Client: The target is crossover junction endodeoxyribonuclease RuvC from Thermosynechococcus vestitus: MRILGLDPGLATLGYGCIEVYRDTCQVRDFGVITTSADLPTGDRLQSLYNDLHTLIPILQPDLVALERLFFYRMSHTIGVAQARGVILLVLSQRHCPLLELTPPQVKQALTGYGNATKIEVQRAVQRELHLCTLPQPDDAADALAIALTASRHCGHING

The starting nanobody, numbered sequentially: QVQLQESGGGLVQPGGSLRLSCAASGFTLGLYRMSWVRQAPGEGREWVSAISVTINTGAYADSVKGRFTIARDNVKNTLYLLMDSLKSDDTAVYYCAREEFTIDAWQPMIIWGQGTQVTVSS

The two are predicted to dock like this:
Amino acid sequence: MRILGLDPGLATLGYGCIEVYRDTCQVRDFGVITTSADLPTGDRLQSLYNDLHTLIPILQPDLVALERLFFYRMSHTIGVAQARGVILLVLSQRHCPLLELTPPQVKQALTGYGNATKIEVQRAVQRELHLCTLPQPDDAADALAIALTASRHCGHING
Amino acid sequence: QVQLQESGGGLVQPGGSLRLSCAASGFTLGLYRMSWVRQAPGEGREWVSAISVTINTGAYADSVKGRFTIARDNVKNTLYLLMDSLKSDDTAVYYCAREEFTIDAWQPMIIWGQGTQVTVSS
Repeated sequence: MRILGLDPGLATLGYGCIEVYRDTCQVRDFGVITTSADLPTGDRLQSLYNDLHTLIPILQPDLVALERLFFYRMSHTIGVAQARGVILLVLSQRHCPLLELTPPQVKQALTGYGNATKIEVQRAVQRELHLCTLPQPDDAADALAIALTASRHCGHING
Repeated sequence: QVQLQESGGGLVQPGGSLRLSCAASGFTLGLYRMSWVRQAPGEGREWVSAISVTINTGAYADSVKGRFTIARDNVKNTLYLLMDSLKSDDTAVYYCAREEFTIDAWQPMIIWGQGTQVTVSS
């Protein structure tokens, strides 16, 4: 089973793809999609749309996982919501199943507690995926964390 | 034999520019996630930049964003790091690395080059 985790953002979108087979998880690829702040928002959204339509057919995920968006603070950027909207559109067009997770769910699943630090989550990702170094950059590491958490929810759903 | 050979380092004044090259042999560079890592005297290794297999977009550490550009030339089988607006904090040995993630038929490993010295000194 192939799971693609996405960490939404307009300037930087993190992606992490894992392969789940029985009791093992392996990284397929991880990285970022970026858009230049010098471009109009519409062109940035178009660039993100095009890159997602390149990414998804190459990776062929069985499931895409995203963090759930909360609007309890006005400090969250509009860019995150815009990037998330483009993701949802592309997933719908490609008939990709979607799982939404909260940040505490990701932290709890990987570290055992919902208020873990970023470095604690990254170390857990490194251990679980048998990576030689901490995954970099942070956006891609966060996307891998989302994918790993989804793999554990899929075990519950299938079980 | 799989090898990575870095070149292009040297002594440069603050604000200067350098282009690092990493020639790959024994494998196709475009099939792997490739990265640049640096090590300053008395410090641990610091990730600088990477370029993934699926999306040909560079990722950068915050300390180098906007100043450094990673690029890949699959015809020459060579990875580049274009460094602009160099600062004294950029002084380090720069390593090219091939990252291996899959454990199906292969052990997870990182293959390192020998490094090239970059010195930013007034």

Consultant: Every structure and binding effect discussed here is computed rather than measured.

Client: What does the first step, R33G/S52V/F101I, do?

Consultant: Binder Arg33 lies against target Phe30 and hydrogen-bonds to the target's Gln136 backbone. Binder Ser52 bonds to target Tyr15, and binder Phe101 nestles among target Val27, Phe30 and Leu131. The variant is a far poorer predicted binder, with no reliable placement. Losing hydrogen bonds and an aromatic ring together probably costs too much.

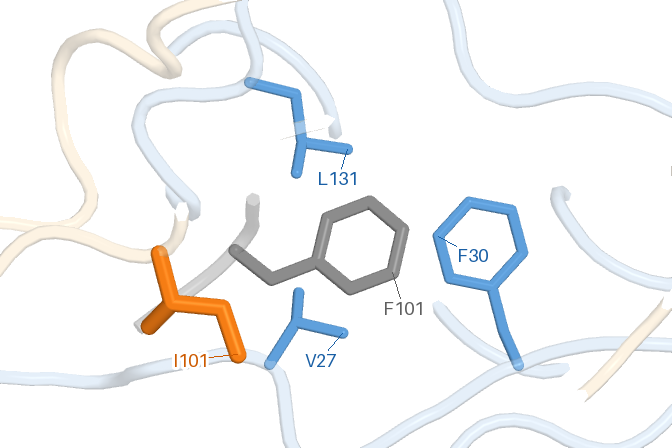
F101I overlaid on the earlier pose near target Val27, Phe30 and Leu131, with the old side chain gray, the new orange and target residues blue. Throughout, dashed lines are the polar contacts of just the one model drawn; the description keeps to bonds found in a majority of the models.

Client: And S52I/T54I/I103T?

Consultant: Binder Ser52 bonds to target Tyr15, while binder Thr54 bonds to target Asp29 and touches target Leu55, Ile58 and Leu59. Binder Ile103 meets target Gln26. The modelled interface deteriorates sharply. The new contacts are uncertain, but neither new isoleucine can replace a hydroxyl's hydrogen bond.

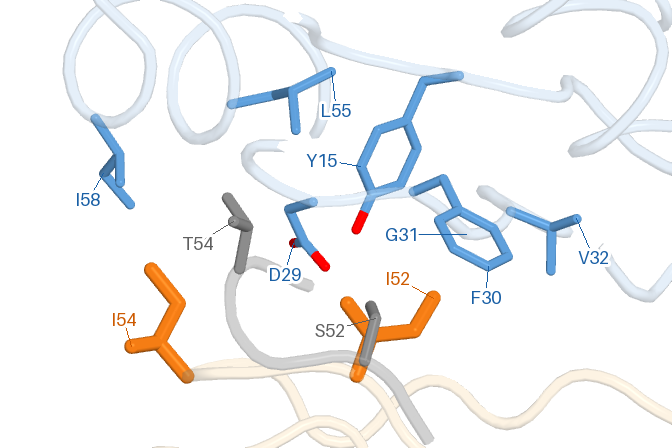
T54I and S52I overlaid on the earlier pose near target Tyr15, Asp29 and Leu55.

Client: How about R33S/S52N?

Consultant: The original pair engages target Phe30, Gln136 and Tyr15. Replacing it is predicted to destabilize the complex greatly. Both newcomers are polar, so reach and geometry probably matter beyond polarity.

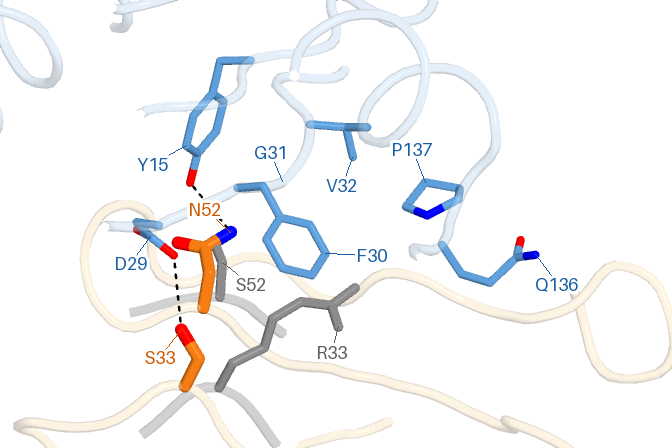
S52N and R33S beside target Tyr15, Phe30 and Gln136.

Client: What happens with V53K/T57L/D104K?

Consultant: Binder Val53 and Asp104 graze target Asp29 and Gln26 respectively, and binder Thr57 rests on target Thr34. This step is expected to hurt, though less severely. No dependable arrangement emerges, leaving the cause unclear.

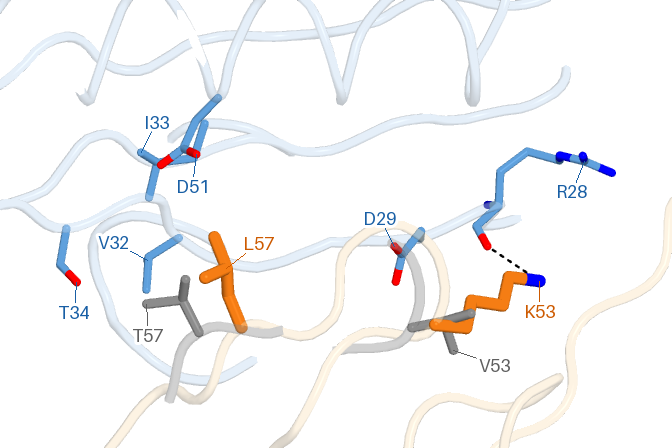
V53K and T57L beside target Arg28, Asp29 and Thr34.

Client: What about R33W/I110V?

Consultant: Binder Arg33 holds target Phe30 and Gln136, and binder Ile110 touches target Cys132. Together the changes give a much poorer predicted binder. Tryptophan offers bulk, but its rigid ring may not reach the backbone as flexible arginine does.

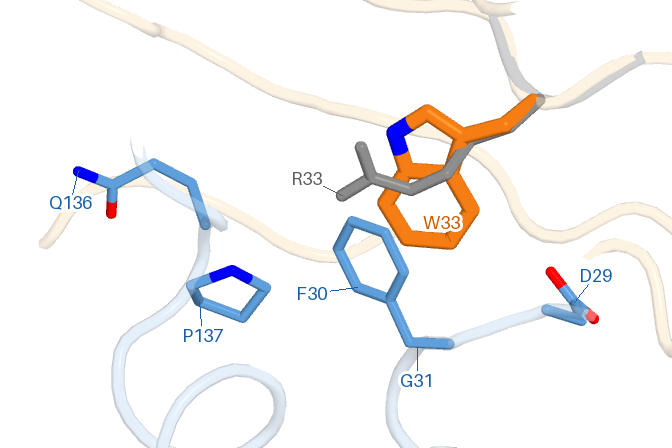
R33W overlaid on the earlier pose near target Phe30 and Gln136.

Client: And R33N/D104I?

Consultant: Binder Arg33 spans target Phe30 and Gln136, whereas binder Asp104 only skims target Gln26. The modelled interface deteriorates badly. Asparagine can donate hydrogen bonds but is probably too short here.

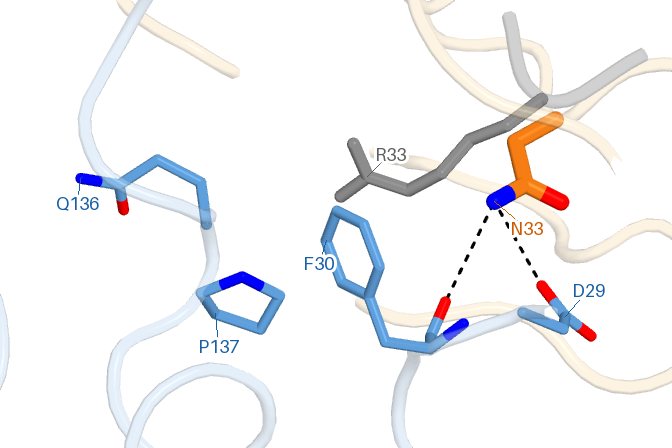
R33N beside target Phe30, Gln136 and Pro137.

Client: How does T57H/A59Y fare?

Consultant: Binder Thr57 and Ala59 sit against target Thr34 and Pro137 respectively. The pair of changes is expected to hurt greatly, so the start remains the current lead. Two rings may crowd these spots, though no trustworthy structure confirms that.

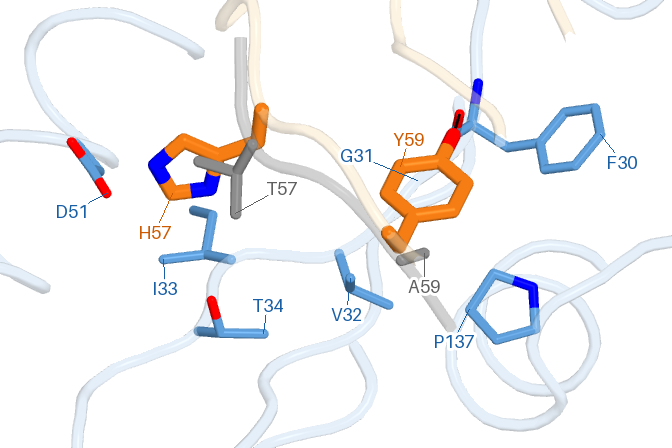
A59Y and T57H beside target Thr34 and Pro137.

Client: What does I103A/P108G do?

Consultant: In the binder's CDR3 loop, Ile103 leans on target Gln26, and Pro108 brushes target His130 and Cys132. The variant is a better predicted binder and becomes the current lead. Binder Ala103 hardly reaches Gln26, but binder Gly108 forms a backbone-to-backbone hydrogen bond with His130, and binder Arg33 adds a bond to target Phe30's backbone. Glycine supplies flexibility and the amide hydrogen that proline lacks, a plausible explanation, although neither change is isolated.

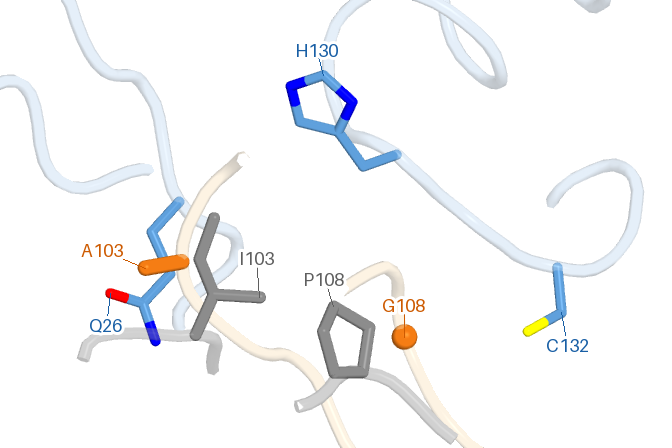
P108G and I103A beside target Gln26, His130 and Cys132.

Client: From there, what about R33Y/S52H/Q107L?

Consultant: Binder Arg33 bonds to the backbones of target Phe30 and Gln136, binder Ser52 bonds to target Tyr15, and binder Gln107 grazes target His130. The changes are predicted to destabilize the complex severely. The new rings probably cannot reproduce that bonding geometry.

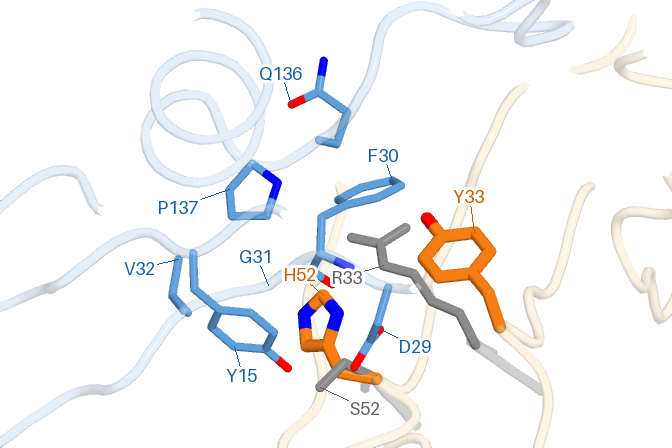
S52H and R33Y beside target Tyr15, Phe30 and Gln136.

Client: And L29G/Y32F/T54Y?

Consultant: Binder Leu29 and Tyr32, in CDR1, make no consistent target contact. Binder Thr54, in CDR2, bonds to target Asp29 and touches the target's helical Leu55, Ile58 and Leu59. The modelled interface improves, and all three changes carry forward.

Binder Tyr54 keeps the backbone bond to Asp29 and the packing against Ile58 and Leu59, and hydrogen-bonds to target Arg28. Binder Val53 settles against Asp29, binder Thr57 trades target Thr34 for a bond to target Val32's backbone, and binder Ile55 loses target Ile33. Tyrosine's reach may help, but the CDR1 changes could contribute indirectly.

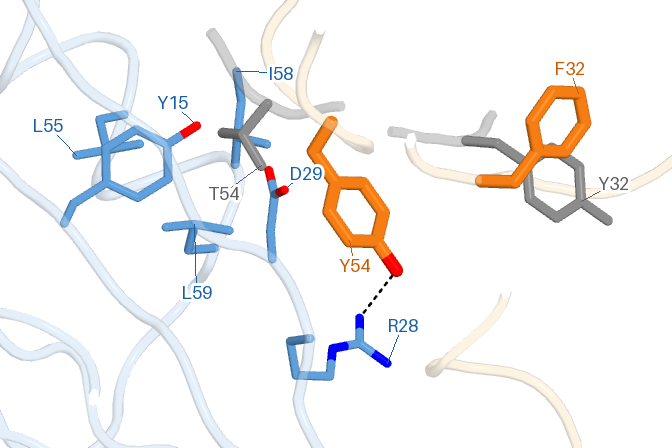
T54Y and Y32F with target Arg28, Asp29, Ile58 and Leu59.

Client: What comes of A105G/W106I?

Consultant: Binder Ala105 skims target Gln26, and binder Trp106 lies against target Thr24 and Gln26. This step is expected to help, and both changes join the current lead. Both new residues touch target His130 only lightly, Gly105 also brushing Thr24, while binder Gln107 gains a bond to His130's backbone. A slimmer, more flexible loop may settle there more easily.

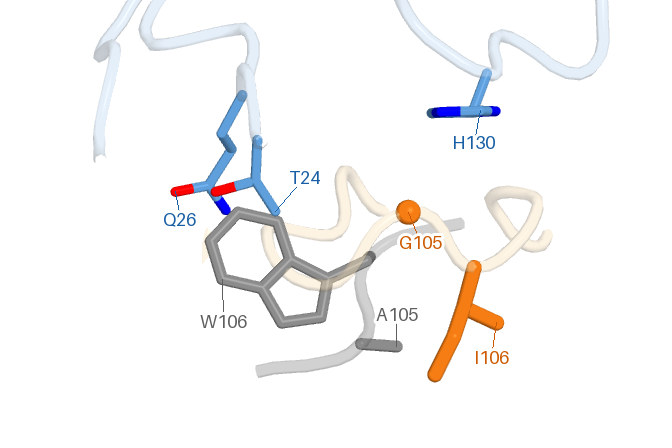
W106I and A105G beside target Thr24, Gln26 and His130.

Client: How about Y54R/M109L?

Consultant: Binder Tyr54 engages target Arg28, Asp29, Ile58 and Leu59, while binder Met109 just reaches target Cys132. The result is a far poorer predicted binder, without a credible placement. A positive charge may be unwelcome beside Arg28 and the hydrophobic helix residues.

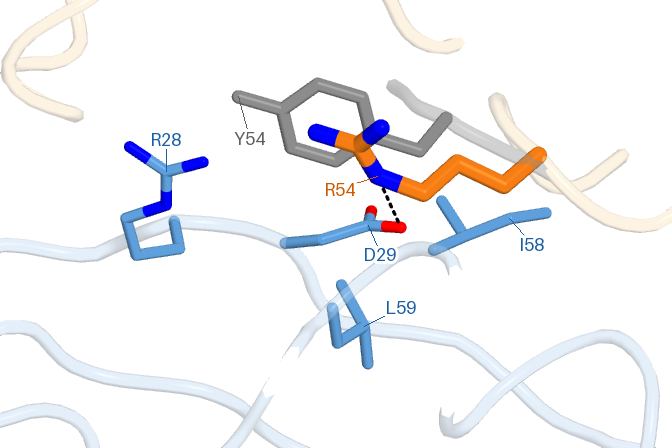
Y54R beside target Arg28, Asp29, Ile58 and Leu59.

Client: And R33G/G105E?

Consultant: Binder Arg33 contacts target Phe30 and Gln136, and binder Gly105 brushes target Thr24 and His130. The modelled interface deteriorates steeply. Deleting arginine's side chain probably removes an anchor, and glutamate may also constrain CDR3.

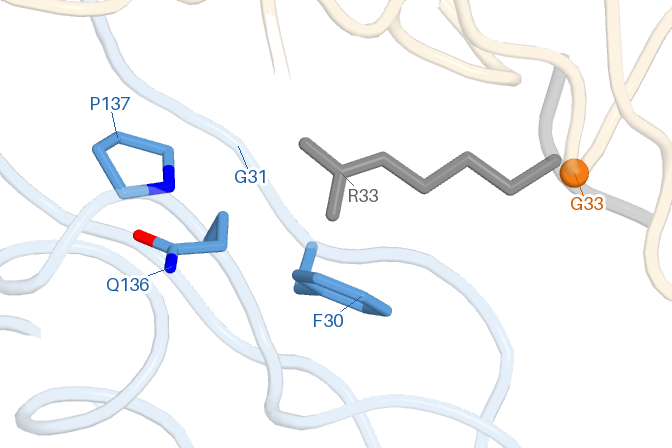
R33G overlaid on the earlier pose near target Phe30 and Gln136.

Client: What does S52L/I55T do?

Consultant: Binder Ser52 bonds to target Tyr15, and binder Ile55 now rests on target Leu55 and Ile58. These changes are expected to hurt greatly. Leucine lacks the hydroxyl and threonine offers less hydrophobic surface, so either could be responsible.

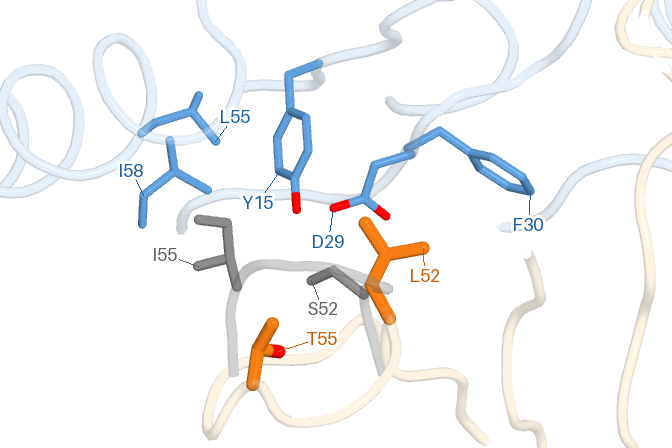
I55T and S52L overlaid on the earlier pose near target Tyr15, Leu55 and Ile58.

Client: What about R33S/T102F/Q107G?

Consultant: Binder Arg33 holds target Phe30 and Gln136, binder Thr102 grazes target Cys25 and Gln26, and binder Gln107 bonds to the backbones of target His130 and Leu131. This combination is predicted to destabilize the complex strongly, probably because it shortens two side chains that grip the target's backbone.

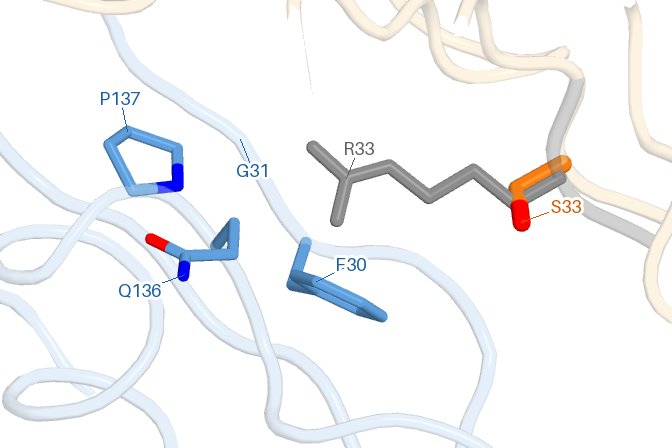
R33S overlaid on the earlier pose near target Phe30 and Gln136.

Client: And Y54T/I110L?

Consultant: Binder Tyr54 bonds to target Arg28 and Asp29 and touches the helix, while binder Ile110 meets target Cys132. The step is predicted to stabilize the complex, and both changes are kept.

Binder Thr54 gives up Arg28 but recovers its side-chain bond to Asp29 and its contact with target Leu55. Binder Leu110 still meets Cys132. Binder Ser52 adds a bond to Asp29 and binder Ile55 regains target Ile33, while binder Val53 and Thr57 lose bonds to target Asp29 and Val32. Because tyrosine also appears in a favorable step, the gain may come from leucine's fit or the altered surroundings rather than threonine itself.

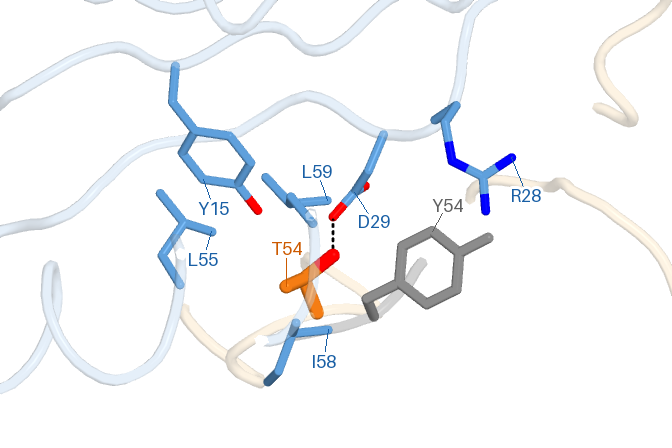
Y54T beside target Arg28, Asp29, Leu55, Ile58 and Leu59.

Client: Which design comes out best overall?

Consultant: The current lead, a far better predicted binder than the start, carries L29G/Y32F/I103A/A105G/W106I/P108G/I110L: QVQLQESGGGLVQPGGSLRLSCAASGFTGGLFRMSWVRQAPGEGREWVSAISVTINTGAYADSVKGRFTIARDNVKNTLYLLMDSLKSDDTAVYYCAREEFTADGIQGMLIWGQGTQVTVSS

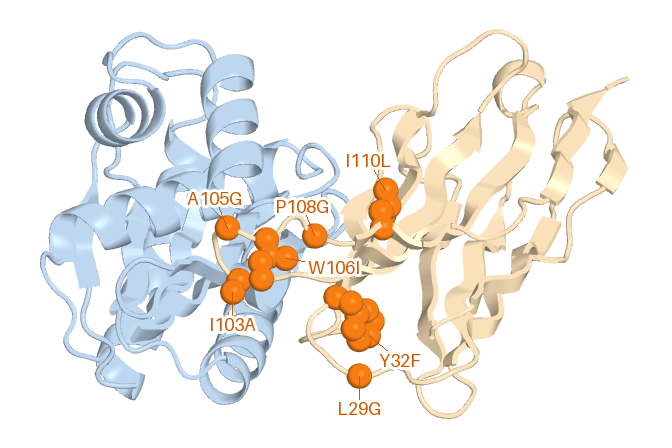
The whole final complex, with the target pale blue, the binder pale orange and side chains differing from the start as orange spheres.

Client: So what does this target want from a binder?

Consultant: The predictions favor hydrogen bonds to its backbone, supported by hydrophobic packing. Every step combines changes, so individual preferences are inferences.

On the binder, they favor long Arg33 for target Phe30 and Gln136, and small Ser52 for target Tyr15 and Asp29. Binder position 54 suits threonine or tyrosine, which both hydrogen-bond and pack. The binder's hydrophobic Ile55 covers target Tyr15, Ile33 and Leu55, its aromatic Phe101 covers target Val27, Phe30 and Leu131, and its framework Trp47 and Ala59 meet target Pro137.

In CDR3, they favor flexible Gly105 and Gly108 with polar Gln107, all bonding to target His130. Binder Leu110 rests against target Cys132, and binder Glu99 bonds to target Cys132 and Thr133.

They disfavor every variant that replaces binder Arg33 or Ser52, along with combinations putting isoleucine or arginine at binder position 54, rings at 57 and 59, or lysines at 53 and 104.